Researcher: The target is the crossover junction endodeoxyribonuclease RuvC from Elizabethkingia.

Target sequence: MKILALDIATTTGYSSSSGESGTFNCSFKKGESGSIRLLRFRNKVTELLDLIKPDIVAYERSAGRNTHSIKTQSEMIGVLTLMLEDRNIHYASYSPSEVKKFFTGKGNASKEYMIKTAKKKYPEIEIIDDNHSDALAILELAQSDLL

Starting minibinder: ESEVDRARRLLRRYVEGGGSEAEAAELVALLARRSGRSVEEVAAMSTARLQLLLHEVRREAERRARQ

Predicted starting complex, target first:
């Protein structure tokens, strides 16, 4: 069973049980519609789904602290789940605290501690940023919970 | 409100930590009945496994509605 984990944001982290991992960016230029971010997200997710062909997609639920961030993540999650329903792909979500607690033992771990933990656990992977480390953490939890 | 829609609402509350013991029991019983699984099996599931089970129940209901 193949799992794709996503840390959904303008810079989205991804990691799969088959070894694909990294980040992609959905930012848009000044003067472009905010909807261009959603189009770029859809296009990037399409590429990943076609490449990886996962049986399950796991992602982290939003815990954003400002209205703009929450709205942005909610829109992107909506695009993701619509695509997964269309493709008949199963999906599940985890809270940030669940992911942090499983990965580090601390439900309130800092992003720096998440990165440090990811580097320790995956010395062969060059960790790009916190989005990348969070995607690895989501994958590890999903593999433990669902496999 | 359909049973599937009620299960979705109850699961959301359960996942967010706002649901009562009675609501959790209703969710478990509803999913167990709709999926043909025992209450004990469903009650032991993680929140992510419950989300997957709800998707299965919803898809089955949709398939039957098209027949």
């Amino acid at each position: 069973m193949k799992i794709l984990a996503l840390d959904i944001a303008t810079t989205t982290g991804y990691s799969s049980s088959s070894g694909e991992s990294g980040t992609f960016n959905c930012s848009f230029k000044k003067g472009e519609s905010g909807s261009i971010r959603l189009l770029r997200f859809r296009n990037k997710v399409t590429e990943l789904l076609d490449l990886i062909k996962p049986d399950i997609v796991a992602y982290e639920r939003s815990a954003g602290r400002n209205t703009h961030s929450i709205k942005t993540q909610s829109e992107m999650i909506g695009v993701l789940t619509l695509m997964l329903e269309d493709r008949n792909i199963h999906y599940a979500s985890y809270s940030p605290s669940e992911v942090k607690k499983f990965f580090t033992g601390k439900g309130n771990a800092s992003k720096e501690y998440m990165i440090k933990t990811a580097k320790k656990k995956y010395p062969e992977i060059e960790i790009i940023d916190d989005n990348h480390s969070d995607a690895l953490a989501i994958l590890e939890l999903a593999q433990s919970d669902l496999l | 409100e359909s049973e599937v829609d009620r299960a979705r609402r109850l699961l959301r509350r359960y996942v967010e930590g706002g649901g009562s013991e009675a609501e959790a029991a209703e969710l478990v019983a509803l999913l167990a009945r709709r999926s043909g699984r025992s209450v004990e099996e469903v009650a032991a599931m993680s929140t992510a496994r419950l989300q997957l089970l709800l998707h299965e129940v919803r898809r089955e209901a949709e398939r039957r509605a098209r027949q």

Modeller: All the structures, and the effect of every mutation, are inferred from computer predictions rather than measured.

Researcher: Do T47D and A48Y, together in the binder's fourth helix, bring about stronger binding than the starting design's?

Modeller: The starting design has no reliable placement on the target, so Thr47 and Ala48 have no contacts to assign. And no, predicted binding weakens. The variant is just as hard to place, leaving the drop unexplained. The start remains the incumbent.

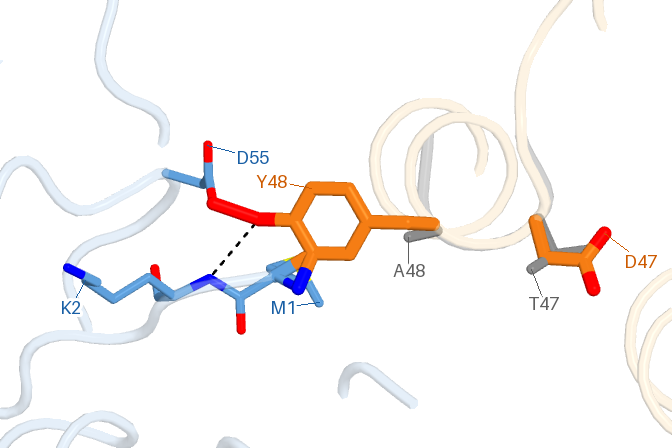
T47D and A48Y near target Met1, Lys2 and Asp55, with the old binder laid onto the new pose, old side chains gray, new ones orange and target residues blue. Dashes in these pictures mark polar contacts in a single prediction; a bond that most other predictions lack is treated as absent in the text.

Researcher: Should the pairing of E16D in helix 1 and L52I in helix 4 be avoided?

Modeller: The contacts of Glu16 and Leu52 are likewise unknown. No, the pair boosts predicted binding, and a definite pose emerges. Ile52 rests against target Ile56, His90, Ala92 and Leu146, while Asp16 makes no lasting contact. Branched isoleucine plausibly suits that largely hydrophobic patch, though neither mutation is tested alone. Both carry forward.

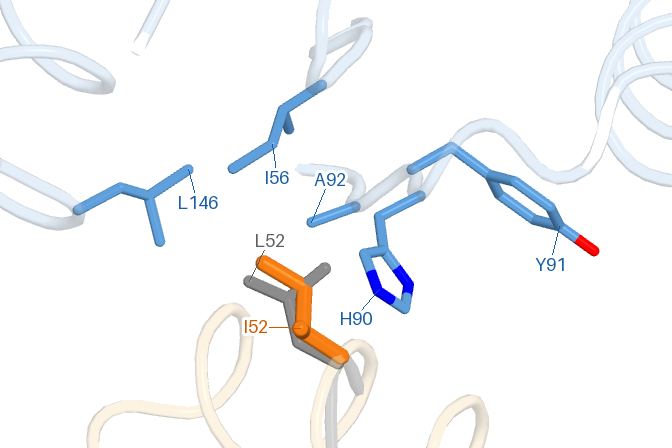
L52I beside target Ile56, His90, Tyr91, Ala92 and Leu146.

Researcher: Binder Arg49, in helix 4, hydrogen-bonds to the backbone of target Asp145 and lies against Leu146. Can the R49L variant out-bind the incumbent?

Modeller: No, it is predicted to fall far short, and its position on the target becomes uncertain. Leucine is hydrophobic like its target neighbour, but its side chain cannot donate a hydrogen bond, which may be the trouble. Arg49 stays.

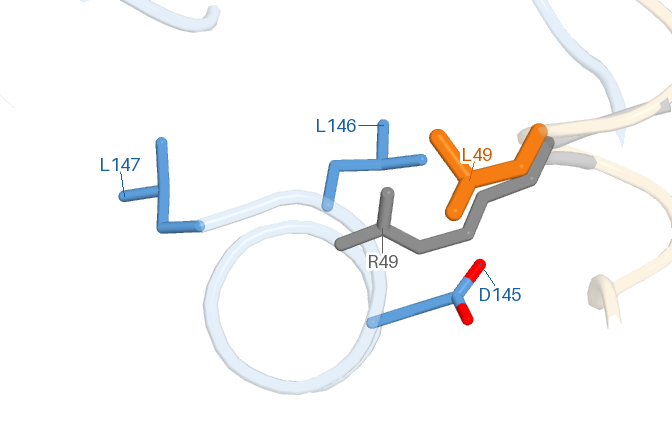
R49L laid onto the earlier design's pose, with target Asp145, Leu146 and Leu147.

Researcher: If R49Q went in, replacing that same arginine beside target Asp145 and Leu146, would the complex be more or less stable?

Modeller: Far less stable in the prediction, again without a dependable pose. Glutamine can donate hydrogen bonds, so polarity alone seems insufficient. Arginine's reach or positive charge probably matters at this end of the target chain. The incumbent stands.

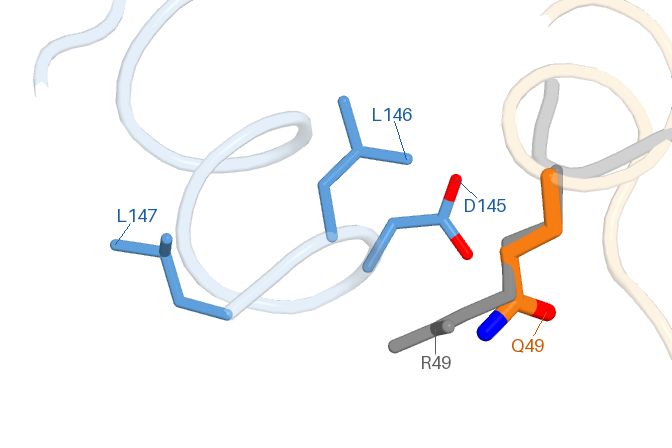
R49Q overlaid on the earlier design's pose, with target Asp145, Leu146 and Leu147.

Researcher: Further along helix 4, Arg59 forms a salt bridge with target Glu85 and hydrogen-bonds to its backbone. It also touches and hydrogen-bonds to target Asn88. Characterise the binding outcome of R59W.

Modeller: Improved binding, as modelled. Trp59 hydrogen-bonds to target Glu85 and lies across Asn88, Ile89 and His90. The broad indole ring appears to repay the lost salt bridge with wider packing while still offering a hydrogen-bond donor. R59W joins the incumbent.

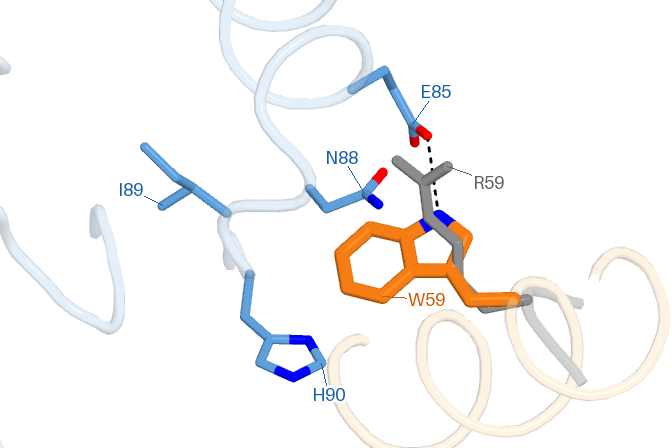
R59W with target Glu85, Asn88, Ile89 and His90.

Researcher: With Trp59 present, binder Arg49 hydrogen-bonds to the backbones of target Asp145 and Leu146, and still leans on Leu146. Does R49L bring about stronger binding in this setting?

Modeller: No, computed binding weakens sharply, and the binder cannot be placed reliably. The tryptophan apparently cannot make up for what arginine supplies at the other end of the interface, so Arg49 is retained.

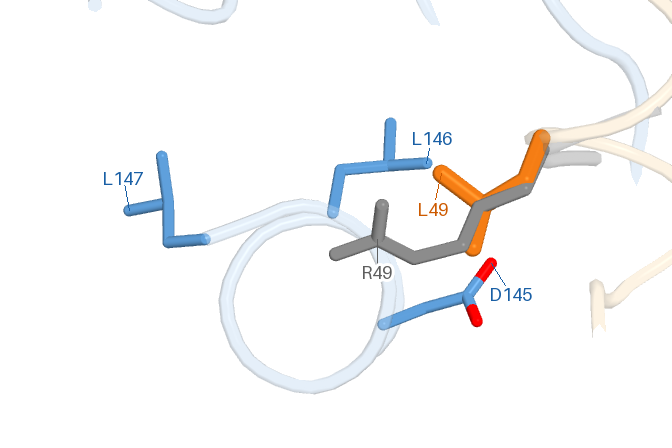
R49L in the Trp59 binder, laid onto the earlier design's pose beside target Asp145, Leu146 and Leu147.

Researcher: Should W59S be avoided? It replaces the tryptophan that meets target Glu85, Asn88, Ile89 and His90.

Modeller: Yes, predicted binding drops steeply, and no clear pose remains. Serine can hydrogen-bond, but is probably too short to cover a surface that both arginine and tryptophan reach. The incumbent keeps Trp59.

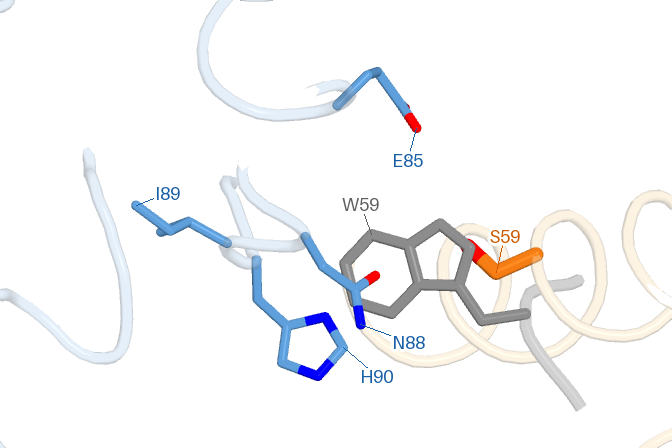
W59S with target Glu85, Asn88, Ile89 and His90.

Researcher: Ala29, in the binder's second helix, has no consistent contact with the target. Can the A29E variant out-bind the incumbent?

Modeller: Yes, it is predicted to. Glu29 has no regular target partner either. Elsewhere, binder His55 gains a hydrogen bond to target His90, while binder Glu56 stops packing against that histidine. The effect may be indirect, and the contacts don't reveal how it arises. A29E is carried forward.

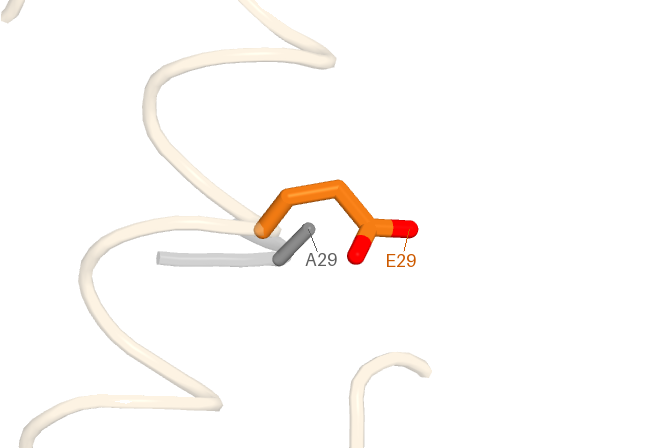
A29E, with no target residue near enough to draw.

Researcher: Binder Val15, in helix 1, sits against target Arg61, and binder Arg49 now only grazes Asp145 and Leu146. If V15Y and R49A went in together, would the complex be more or less stable?

Modeller: Less stable, by the prediction. Tyr15 still meets target Arg61, and Ala49 just brushes Leu146. Losing the arginine would fit the other results at position 49, but the bulky tyrosine could also contribute. Neither mutation is kept.

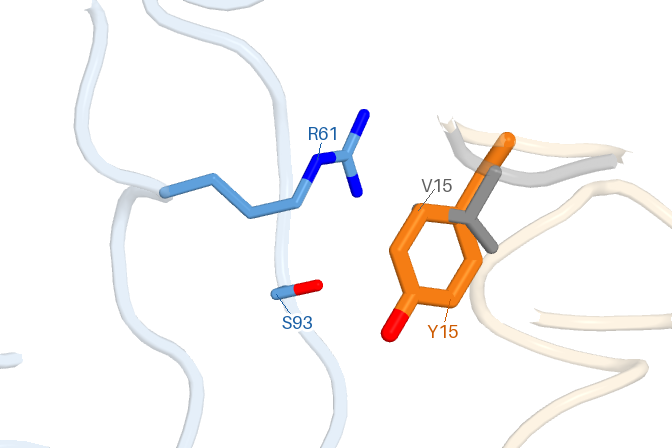
V15Y with target Arg61 and Ser93.

Researcher: Ser46, in a binder loop, hydrogen-bonds to target Asp145, while Ile52 occupies the target patch of Ile56, His90, Ala92 and Leu146. Characterise the outcome of S46A with I52V.

Modeller: Badly impaired binding is expected. Ala46 touches target Asp145 without the hydrogen bond, and Val52 reaches only His90. Binder Ala48 picks up contact with Asp145, but binder His55 loses its hydrogen bond to His90. Removing a hydroxyl and shortening a hydrophobic side chain could each be costly, and their shares cannot be separated. The incumbent holds.

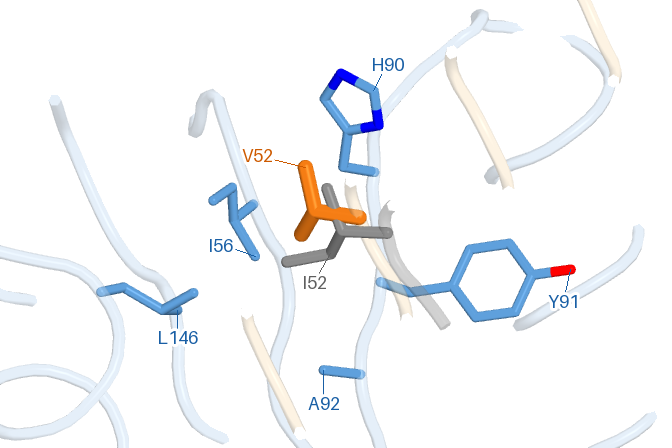
I52V with target Ile56, His90, Tyr91, Ala92 and Leu146.

Researcher: Do S46N and Q51N together bring about stronger binding than the incumbent's?

Modeller: Ser46 has that bond to target Asp145. Gln51, in helix 4, rests on target Ala92 and hydrogen-bonds to both the backbone and side chain of Ser93. No, modelled binding weakens greatly, with no trustworthy pose. Asparagine is larger than serine and shorter than glutamine, so it may misplace the hydrogen-bonding groups at either site. Both mutations are dropped.

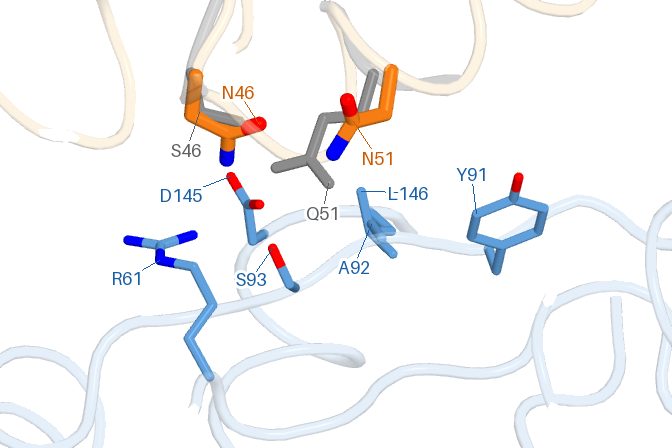
S46N and Q51N laid onto the earlier design's pose, with target Arg61, Tyr91, Ala92, Ser93, Asp145 and Leu146.

Researcher: In helix 4, Ala48 nestles against target Tyr94, and Glu56 makes only glancing contact with target His90. Should A48V with E56Q be avoided?

Modeller: Yes, predicted binding drops a long way, and the pose becomes uncertain. Valine may crowd the spot beside Tyr94, but removing the charge at position 56 could matter too. The incumbent is unchanged.

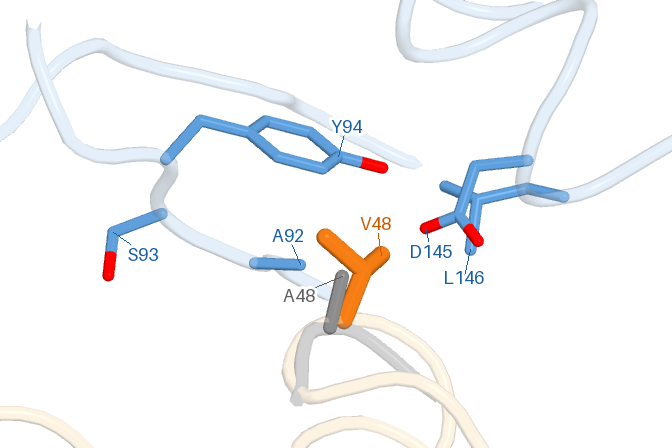
A48V laid onto the earlier design's pose, with target Ala92, Ser93, Tyr94, Asp145 and Leu146.

Researcher: Gly18 lies in a binder loop and has no persistent target contact. Can the G18R variant out-bind the incumbent?

Modeller: No, the prediction is roughly a tie. Arg18 finds no lasting partner on the target either, which probably explains why the added size and charge matter so little. Gly18 stays.

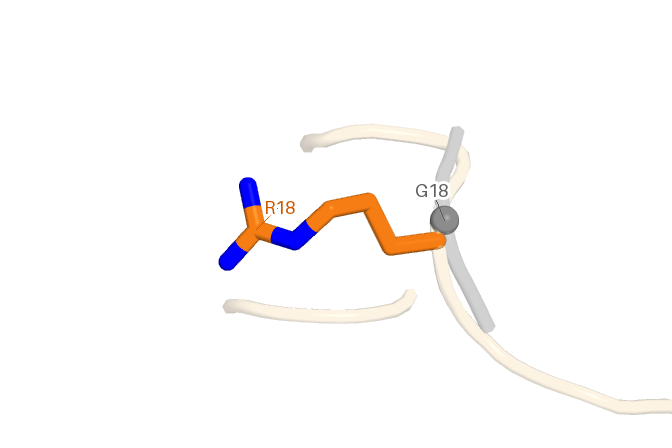
G18R, with no target residue close enough to show.

Researcher: Leu54 is in helix 4 but makes no regular contact with the target. If L54E went in, would the complex be more or less stable?

Modeller: Much more stable, as computed. Glu54 itself has no steady partner on the target. However, binder Arg8 gains a salt bridge with target Glu85, Trp59 now also packs against Glu85, and Arg49 regains its hydrogen bond to the backbone of target Leu146. Glutamate may alter how the binder's helices settle together, although that is conjecture. This design becomes the incumbent.

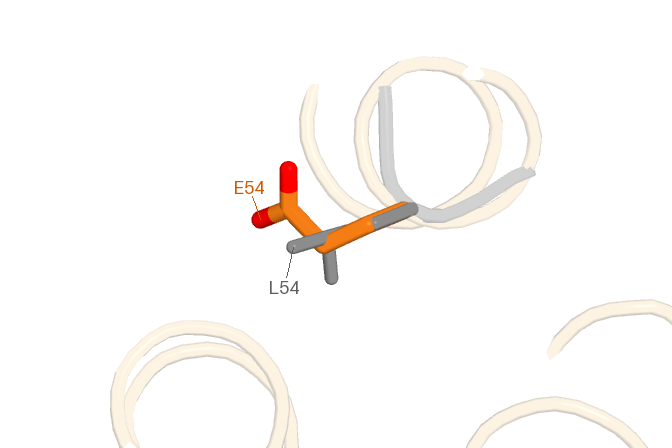
L54E, with no target residue within drawing range.

Researcher: Returning to binder Val15, which lies against target Arg61, characterise the binding outcome of V15I.

Modeller: Essentially unchanged binding is predicted. Ile15 keeps the contact with Arg61. Both side chains are branched and nonpolar, and the extra carbon seems to add little. The incumbent retains valine.

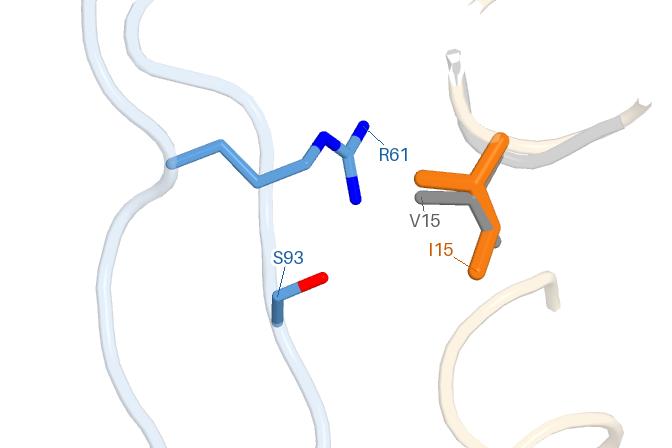
V15I with target Arg61 and Ser93.

Researcher: Does V15R, at that same contact with target Arg61, bring about stronger binding?

Modeller: No, predicted binding weakens severely. Arg15 holds no consistent target contact, the binder shifts, and its Ile52 loses touch with target Ala92. Repulsion between the two arginines is a likely cause, since uncharged valine, isoleucine and even tyrosine all maintain the contact. Val15 remains.

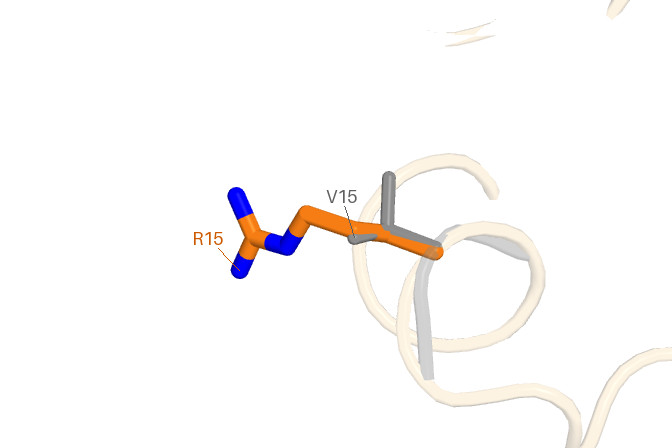
V15R with the old binder laid onto the new pose and no target residue near enough to draw.

Researcher: Should A48L, at the binder alanine resting on target Tyr94, be avoided?

Modeller: Yes, computed binding drops heavily, leaving no reliable pose. Here position 48 changes alone, and the result suggests too little room for leucine. That agrees with the paired designs containing valine or tyrosine there. Ala48 is kept.

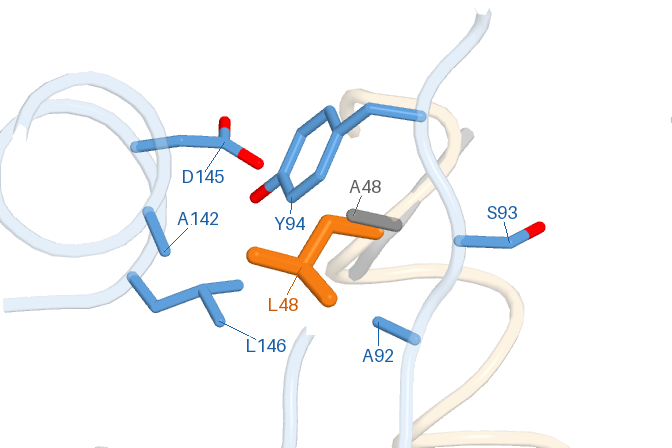
A48L laid onto the earlier design's pose, with target Ala92, Ser93, Tyr94, Ala142, Asp145 and Leu146.

Researcher: Which design comes out best overall?

Modeller: The one carrying E16D, A29E, L52I, L54E and R59W. It is predicted to bind far better than the start, and its interface is modelled with confidence.

Final sequence: ESEVDRARRLLRRYVDGGGSEAEAAELVELLARRSGRSVEEVAAMSTARLQILEHEVRWEAERRARQ

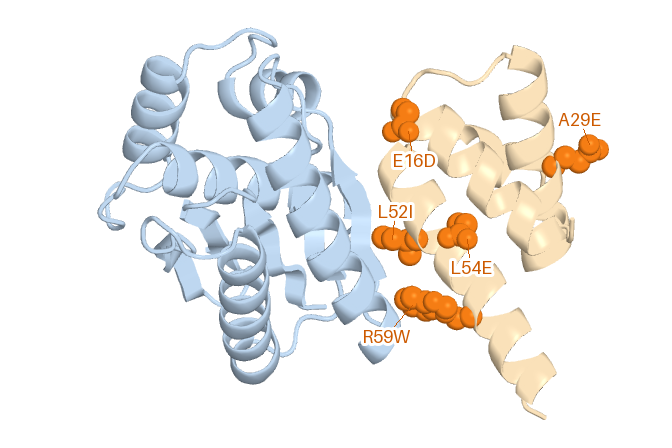
The whole final complex, with the target pale blue, the binder pale orange and side chains that differ from the start as orange spheres.

Researcher: What does this target want from a binder?

Modeller: The predictions favor an interface carried mainly by helix 4, laid along the target strand from His90 to Tyr94. They favor a small alanine at 48 against target Tyr94, and a long, positive arginine at 49 reaching the backbone of target Asp145 and Leu146. Isoleucine at 52 covers the patch around target Ile56 and Ala92. At 59, tryptophan spans target Asn88 to His90 and hydrogen-bonds to Glu85.

Polar contacts surround these. Binder Ser46 bonds to target Asp145, and Gln51 to target Ser93, though both are tested only in paired mutations. Binder His55 bonds to target His90, and binder Arg8 and Arg58 form salt bridges with Glu85, but those positions are never varied. Valine or isoleucine suits position 15, and glutamates at 29 and 54 help predicted binding without steady contacts of their own.

The predictions argue against bulk at 48, replacing Arg49, shrinking 59 to serine, and setting an arginine at 15 opposite target Arg61.